The antibody Fv covered a surface of Hymenobacter CsgE, a curli production assembly/transport component, where a loop ran into a helix beside several strands. Both the structures and the binding effects described here were computed, not measured.

Target sequence: MPPAKLEEALRLMLRADSASQHAGAESAGLVLDQALSKPGHDFYDLFYNSFEAPPGSNDFTVLVGERPGRGNSSLVVLTVNDQELIETPLPTRLDQMEELVAQAVEIAQGFLVEAQNVSRQLESGRRTPLEVY

Starting heavy and light variable domains, each numbered sequentially: VH: EVQLQESGPSLVKPSQTLSLTCSVTGDSVTSNGWSWIRKFPGNKLEYMGYINSAGDALYHPSLKSRISITRDTSKNQYYLQLNSVTTEDTATYYCASLYLDVWGAGTTVTVSS VL: DIVLTQSPATLSVTPGDSVSLSCRASQSIDSWLHWYQQKSHESPRLLIKYASTLMSGIPSRFSGSGSGTDFTLSINSVETEDFGMYFCQQSYSMPLTFGGGTKLEIK

A model of the two together, with the target as the first chain:
């Protein structure tokens, strides 16, 4: 990942701790670029600029990776907290890329909301009868 | 400062499996992605693949049927395994950081009867 | 696959000469081209990323130029430590590919 992008991710992580006190403050999560080719990095840039973590999401890692597709094509792989959520061909046209990124943002946000809901259920129904973590 | 060091056999017989280790110091193997590259006699370089921070390994399509890249987080190492080698796999093998800005010293592997 | 063709294969010069090494891509790769140096018995060393961005610690006598299909690595006033192999590499699309190299040797 380019050094400027890593620095930006680290800055957002540090800021989220102090801002999470109220109003769906920015998260302490990390969004990493580990793509190899130009289209993969373009996906990351668009995703990073569009993605806003749900309020209260504090301990997440979003990873943008790349796989070889059929022939010489590439696949983008989106992983959130070690769960692969997306594996799909990287588009060649900007409008298709923007559409894919919008879908990816929604999928990542939905995953983080669902993870947050499960955590709350475990805390409230918790520790009495089952050792499910 | 990140340092990478390859280790493994210098001679492997045809049809066997080539196994190499890259030891990472100065960084955690889980905080970055890591690559394998090889250089054939005649100075031809080939990017072989990488393993990312999530442990997902990605390979050059021409090697996909024979290659495996894995890691061991407790040893801070990652590995190359190349199955069914032939004399055409004789090369110097390098481990490197994801974007190829840090390289190991390289280890030369000869595939010969 | 994107083929990178480096020329000349060998370039013989005297220290102090200025030289240019060529890398030509089989299709446009915008500026997604990188240059490496490999001296005898050493590993490759990244010199220039994205066609023209000099890596930290690389002497300013090295520079890169070009975009699209034609790229040049320039060395102003070659020094004795500059002799060795030079490779270009593209990251525009998978699979990542390298050029065949140019050997810079003493005349």
């Amino acid at each position: 990942m380019p050094p400027a992008k890593l620095e930006e991710a680290l800055r957002l992580m540090l800021r989220a701790d102090s801002a999470s006190q109220h109003a769906g403050a920015e998260s302490a999560g990390l969004v990493l670029d580990q793509a190899l080719s130009k289209p993969g990095h373009d996906f990351y840039d668009l995703f990073y600029n569009s993605f806003e973590a749900p309020p209260g999401s504090n301990d997440f890692t979003v990873l943008v990776g790349e796989r070889p597709g059929r022939g010489n094509s590439s696949l983008v792989v989106l992983t959130v907290n070690d769960q692969e959520l997306i594996e799909t061909p990287l588009p060649t046209r900007l409008d298709q890329m923007e559409e894919l990124v919008a879908q990816a943002v929604e999928i990542a946000q939905g995953f983080l909301v669902e993870a947050q809901n499960v955590s709350r259920q475990l805390e409230s129904g918790r520790r009495t009868p089952l050792e499910v973590y | 400062e990140v340092q990478l060091q390859e280790s493994g056999p210098s001679l492997v017989k045809p049809s066997q499996t080539l196994s190499l280790t890259c030891s990472v110091t100065g960084d955690s193997v889980t905080s970055n992605g890591w690559s394998w590259i090889r250089k054939f006699p005649g100075n031809k370089l080939e990017y072989m693949g990488y393993i990312n921070s999530a442990g997902d390994a990605l390979y050059h399509p021409s090697l996909k049927s024979r290659i495996s890249i894995t890691r061991d987080t407790s040893k801070n190492q990652y590995y190359l395994q190349l199955n069914s080698v032939t004399t055409e796999d004789t090369a110097t093998y390098y481990c490197a950081s994801l974007y190829l800005d840090v390289w190991g010293a390289g280890t030369t592997v000869t595939v010969s009867s | 696959d994107i083929v990178l063709t480096q020329s000349p294969a060998t370039l013989s010069v005297t220290p102090g000469d200025s030289v240019s090494l060529s890398c030509r891509a089989s299709q446009s790769i915008d500026s997604w081209l990188h240059w490496y140096q490999q001296k005898s018995h050493e590993s490759p060393r990244l010199l220039i990323k994205y066609a023209s961005t000099l890596m930290s610690g690389i002497p300013s006598r090295f520079s890169g130029s070009g975009s699209g299909t034609d790229f040049t690595l320039s060395i102003n006033s070659v020094e004795t430590e500059d002799f060795g192999m030079y490779f270009c590499q593209q990251s525009y699309s998978m699979p990542l590919t390298f050029g065949g190299g140019t050997k810079l040797e003493i005349k």

In the starting model, target L36 lay in that loop, surrounded by heavy Y47, Y50 and L98 and light M94 and L96. CDR-H2 rested on the strands, while light W32 met target K38 and H41 in the helix. Each mutant was compared with the reference, the best design up to that point.

Heavy N52T was a predicted improvement. In CDR-H2, the asparagine had rested against target Q34 and L63, whereas threonine kept only L63. Its branched, partly nonpolar side chain may have suited the leucine better, although the contacts alone did not explain the gain. This mutant became the reference.

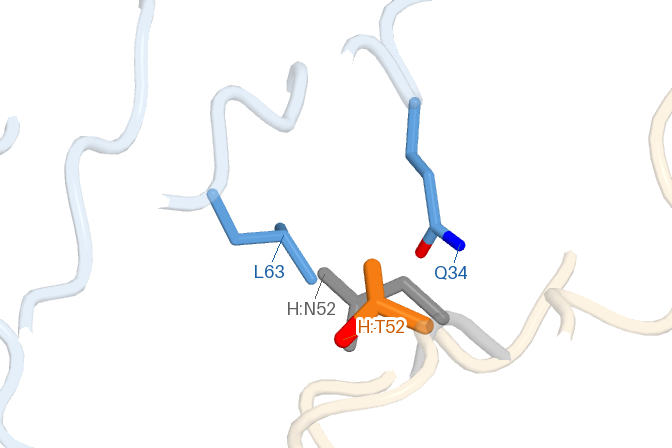
Heavy N52T beside target Q34 and L63, with the old side chain in gray, the new one in orange and target residues in blue. The close-ups each come from a single predicted structure, whose polar contacts are dashed; some don't hold up in repeat predictions, and the text doesn't count them.

When heavy Y50F was introduced, the modelled complex was far weaker. The CDR-H2 tyrosine had leaned on target L36 and hydrogen-bonded to the backbone of target Q34 and E66. With phenylalanine, the Fv could not be placed reliably. Because the swap removed only a hydroxyl, those bonds probably anchored the Fv across the loop and a neighbouring strand. Tyrosine was retained.

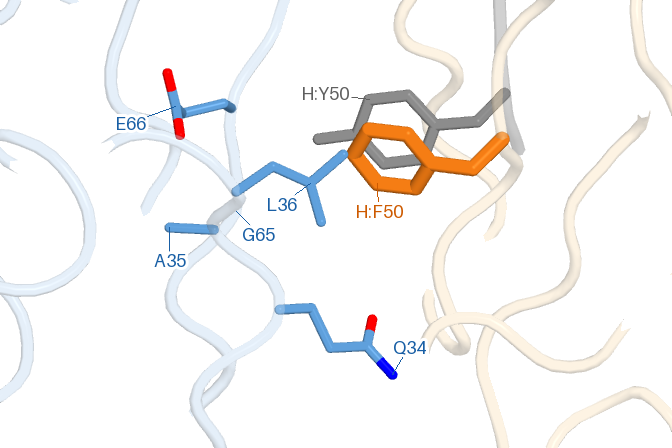
Heavy Y50F with target Q34, A35, L36, G65 and E66.

Under heavy D56Q + light Y92M, the predicted interaction was strongly favoured. In the reference, heavy D56 of CDR-H2 had sat near the like charge of target E84. Neutral glutamine instead hydrogen-bonded to target E84 and T79. In CDR-L3, light M92 still lay against target K38 but lacked the tyrosine's backbone hydrogen bond to it. Elsewhere, heavy Y99 gained contact with target L36, light M94 reached target R67, and the backbone of light D1 bonded to target N72. Relief of charge repulsion was a plausible contributor, but neither swap was tested alone. Both were carried forward.

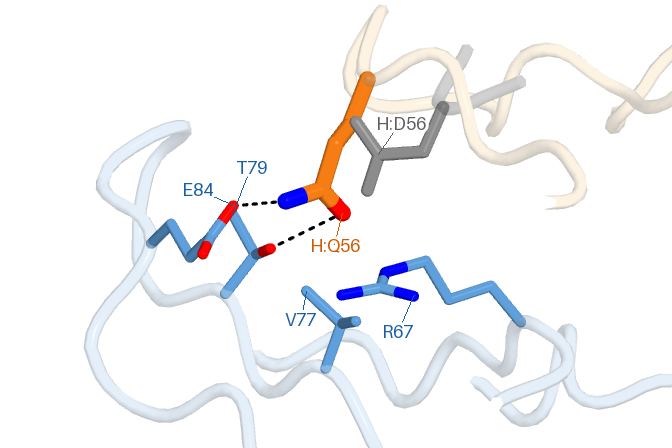
Heavy D56Q with target R67, V77, T79 and E84.

Heavy A54V amounted to a neutral change in predicted binding. The CDR-H2 alanine had only grazed target L63, T79 and D82, and valine settled against target T61 and L63. The extra nonpolar bulk apparently fitted without offering a net benefit, and the reference stood.

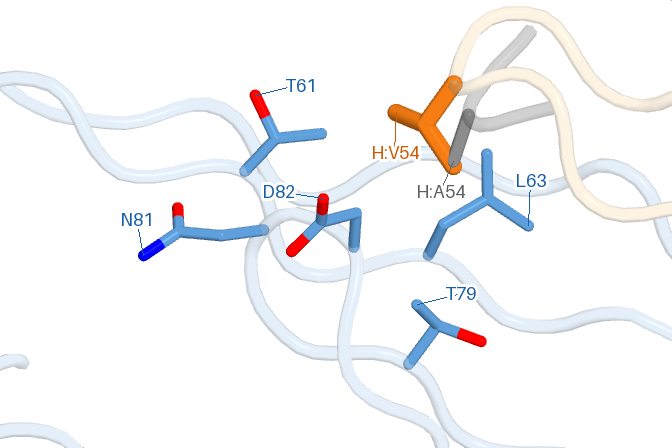
Heavy A54V among target T61, L63, T79 and D82.

With heavy L58F + light W32E in place, the computed complex was much weaker. Heavy L58 in CDR-H2 had contacted target G65, R67 and V77, and light W32 in CDR-L1 had covered target K38 and H41. The mutant had no dependable binding geometry. Phenylalanine may have crowded the strands, or glutamate, despite the nearby lysine, may have been a poor substitute for a broad aromatic ring. The effects could not be separated, and both swaps were dropped.

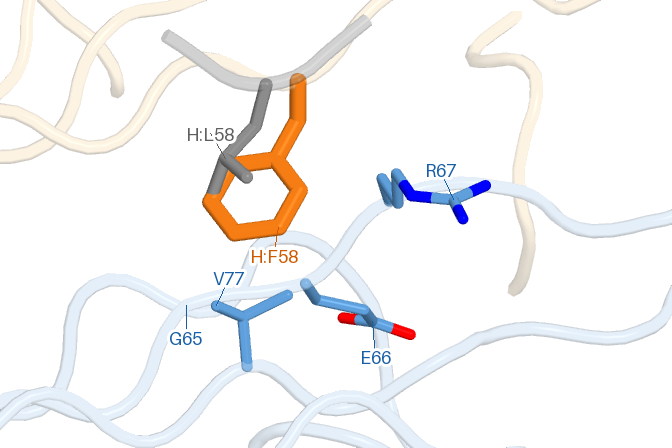
Heavy L58F laid onto the earlier design's pose, with target G65, E66, R67 and V77.

In the heavy L58S mutant, interaction with the target was predicted to be favoured. Serine gave up the leucine's contacts with target G65 and V77, stayed against target R67 and hydrogen-bonded to the backbone of target E66. Its neighbours adjusted: heavy Q56 switched its hydrogen bonding from target T79 and E84 to R67, the backbone of heavy A57 also bonded to that arginine, and heavy A54 met target T79. A small polar residue seemed to let CDR-H2 pair more closely with this strand. The mutant became the new reference.

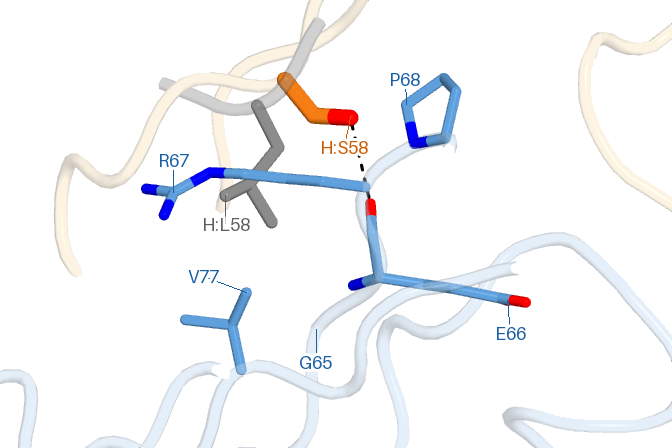
Heavy L58S with target G65, E66, R67, P68 and V77.

Heavy D101L was a large setback for predicted binding. This CDR-H3 aspartate had made no lasting contact with the target, yet leucine left the placement of the Fv uncertain. Direct contacts did not account for the loss. The aspartate may have supported the shape of CDR-H3, and it was kept.

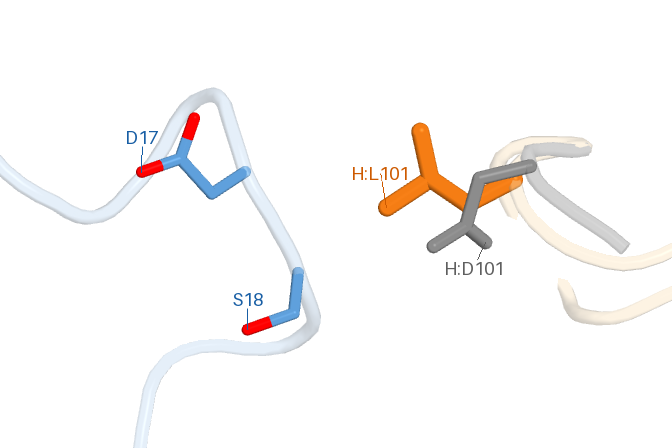
Heavy D101L superimposed on the earlier design's pose, with target D17 and S18.

Introducing heavy G33Y made the modelled complex far weaker. The CDR-H1 glycine had just brushed target Q34, and no trustworthy arrangement emerged with tyrosine. There was probably too little room for a ring, or the loop needed the backbone freedom of glycine. The swap was rejected.

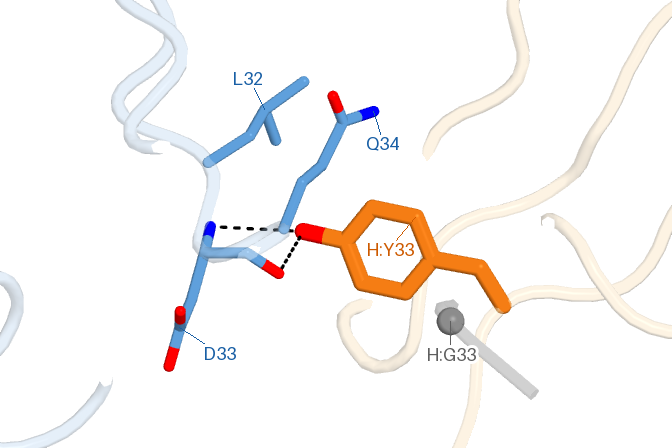
Heavy G33Y beside target L32, D33 and Q34.

Under heavy S53N + heavy A54V, the computed interaction was disfavoured. Heavy S53 in CDR-H2 had hydrogen-bonded to target Q34 through both backbone and side chain. Asparagine still touched Q34 but kept only the backbone bond, while valine added target L63 to the alanine's contact with target T79. Heavy Q56 turned from target R67 back to T79 and E84, and heavy L98 picked up target L36. Since heavy A54V alone had been neutral, the lost serine bond was a likely cause, though that earlier test had used a different reference. Neither swap was kept.

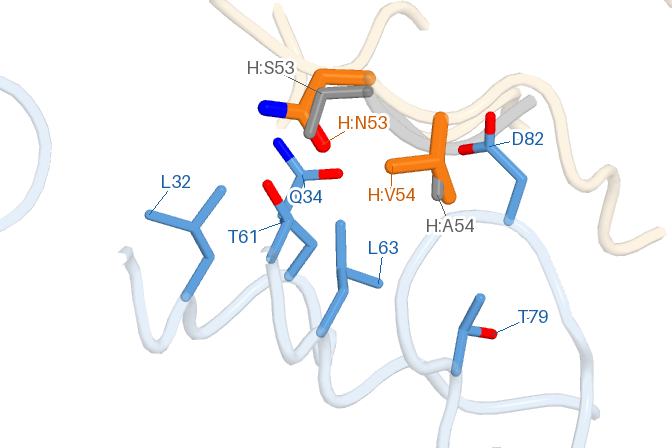
Heavy S53N + heavy A54V with target L32, Q34, T61, L63, T79 and D82.

The prediction for light S93H was a neutral change. The CDR-L3 serine had made only glancing contact with target S37 and N72, and histidine rested against N72. Touching this polar loop residue appeared to add little, so the reference was unchanged.

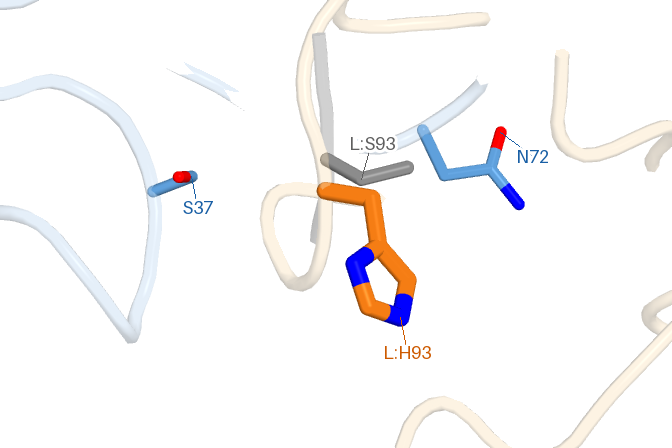
Light S93H near target S37 and N72.

When heavy Y99N was introduced, the predicted complex was weaker. The CDR-H3 tyrosine had hydrogen-bonded to the backbone of target D33 and A35 while lying against target L36 and H41. Asparagine held no consistent contact. Although capable of hydrogen bonding, it presumably lacked both the reach and the aromatic surface needed here. Tyrosine stayed.

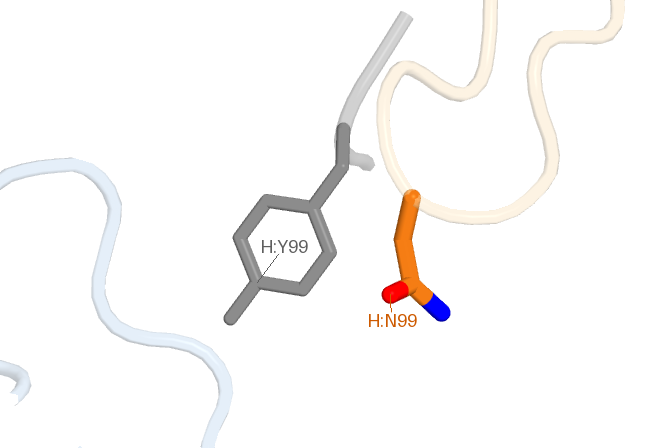
Heavy Y99N, with the old binder laid onto the new pose.

In the light S91T mutant, the modelled interaction was essentially unaffected. Serine and threonine at this CDR-L3 position made the same main-chain hydrogen bond to the backbone of target K38. That bond did not involve the side chain, which probably explained why an added methyl group mattered so little. The swap was not adopted.

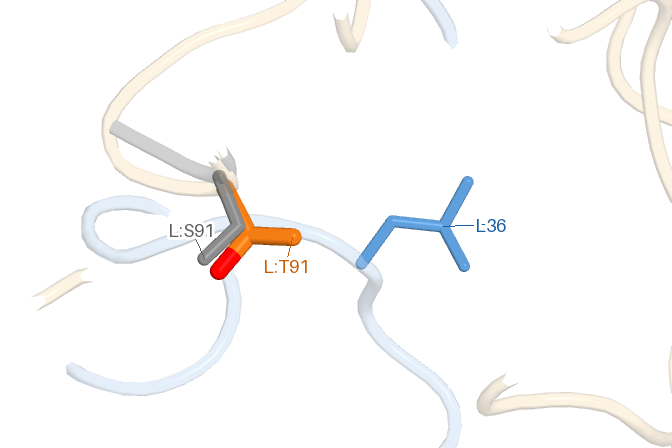
Light S91T beside target L36.

Heavy A54F + light D30R was a major predicted setback. Phenylalanine contacted target L63 as well as T79, much as valine had. In CDR-L1, light D30 had scarcely reached target K38, and arginine placed a positive charge near that lysine. The Fv shifted, losing the hydrogen bonds from heavy Q56 to target R67 and from light Q27 to target N72. Repulsion, the bulk of the ring or both could have displaced it. The pair was discarded.

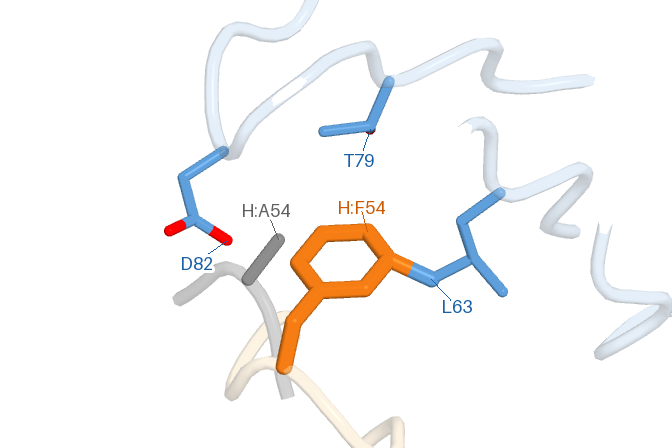
Heavy A54F with target L63, T79 and D82.

With heavy S58N + light L96V, the computed complex was far weaker. Asparagine stayed against target R67 and hydrogen-bonded to it, but lost the serine's bond to the backbone of target E66. In CDR-L3, the shorter valine hardly reached target L36, which leucine had helped enclose. Heavy Q56 again exchanged target R67 for T79 and E84, heavy A54 left target T79, and heavy L98 gained target L36. Poorer strand pairing and a looser pocket were both plausible causes, and neither swap was retained.

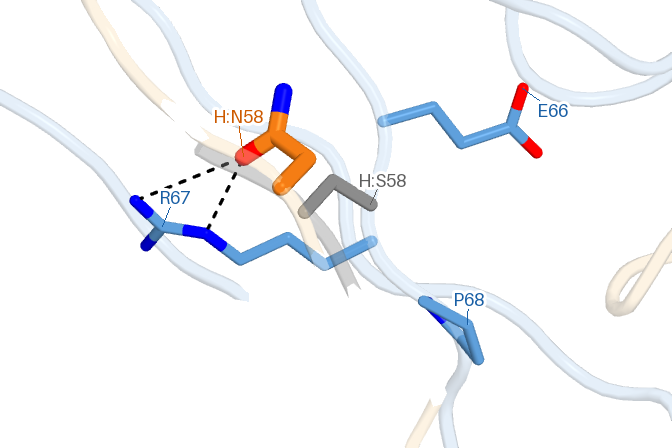
Heavy S58N with target E66, R67 and P68.

The best design overall carried heavy N52T + heavy D56Q + heavy L58S + light Y92M. Its interface was modelled with confidence, and its predicted binding was far better than that of the starting Fv.

Final sequences: VH: EVQLQESGPSLVKPSQTLSLTCSVTGDSVTSNGWSWIRKFPGNKLEYMGYITSAGQASYHPSLKSRISITRDTSKNQYYLQLNSVTTEDTATYYCASLYLDVWGAGTTVTVSS VL: DIVLTQSPATLSVTPGDSVSLSCRASQSIDSWLHWYQQKSHESPRLLIKYASTLMSGIPSRFSGSGSGTDFTLSINSVETEDFGMYFCQQSMSMPLTFGGGTKLEIK

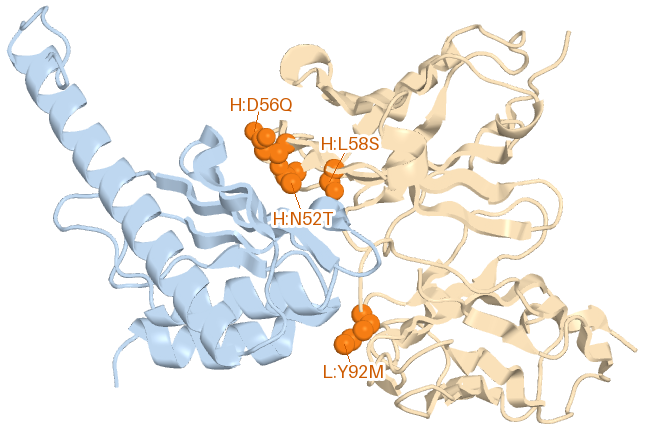
The whole final complex, with the target in pale blue, the binder in pale orange and side chains that differ from the start as orange spheres.

Taken together, the predictions favoured a binder that enclosed target L36 with aromatic and aliphatic side chains (heavy Y47, Y50 and Y99, light M94 and L96) and hydrogen-bonded to the nearby target backbone. Tyrosine did both jobs at heavy 50 and 99, and at heavy 50 even phenylalanine was no substitute. Along the strands, the favoured CDR-H2 had threonine at heavy 52 against target L63, serine at heavy 53 for target Q34, neutral glutamine at heavy 56 near target R67 and E84, and serine at heavy 58 for the backbone of target E66. At the helix, light W32 and M92 supplied broad or nonpolar surfaces for target K38, while light 91 contributed its backbone.

Modestly larger side chains at heavy 54, light 91 and light 93 brought no predicted gain. The models argued against a bulky residue in place of heavy G33, and against leucine in place of heavy D101 despite its lack of steady target contact. More tentatively, since the evidence came from paired swaps, they favoured avoiding like charges near target E84 and K38, large rings at heavy 54 and 58, loss of the ring at light 32 and a shorter side chain at light 96.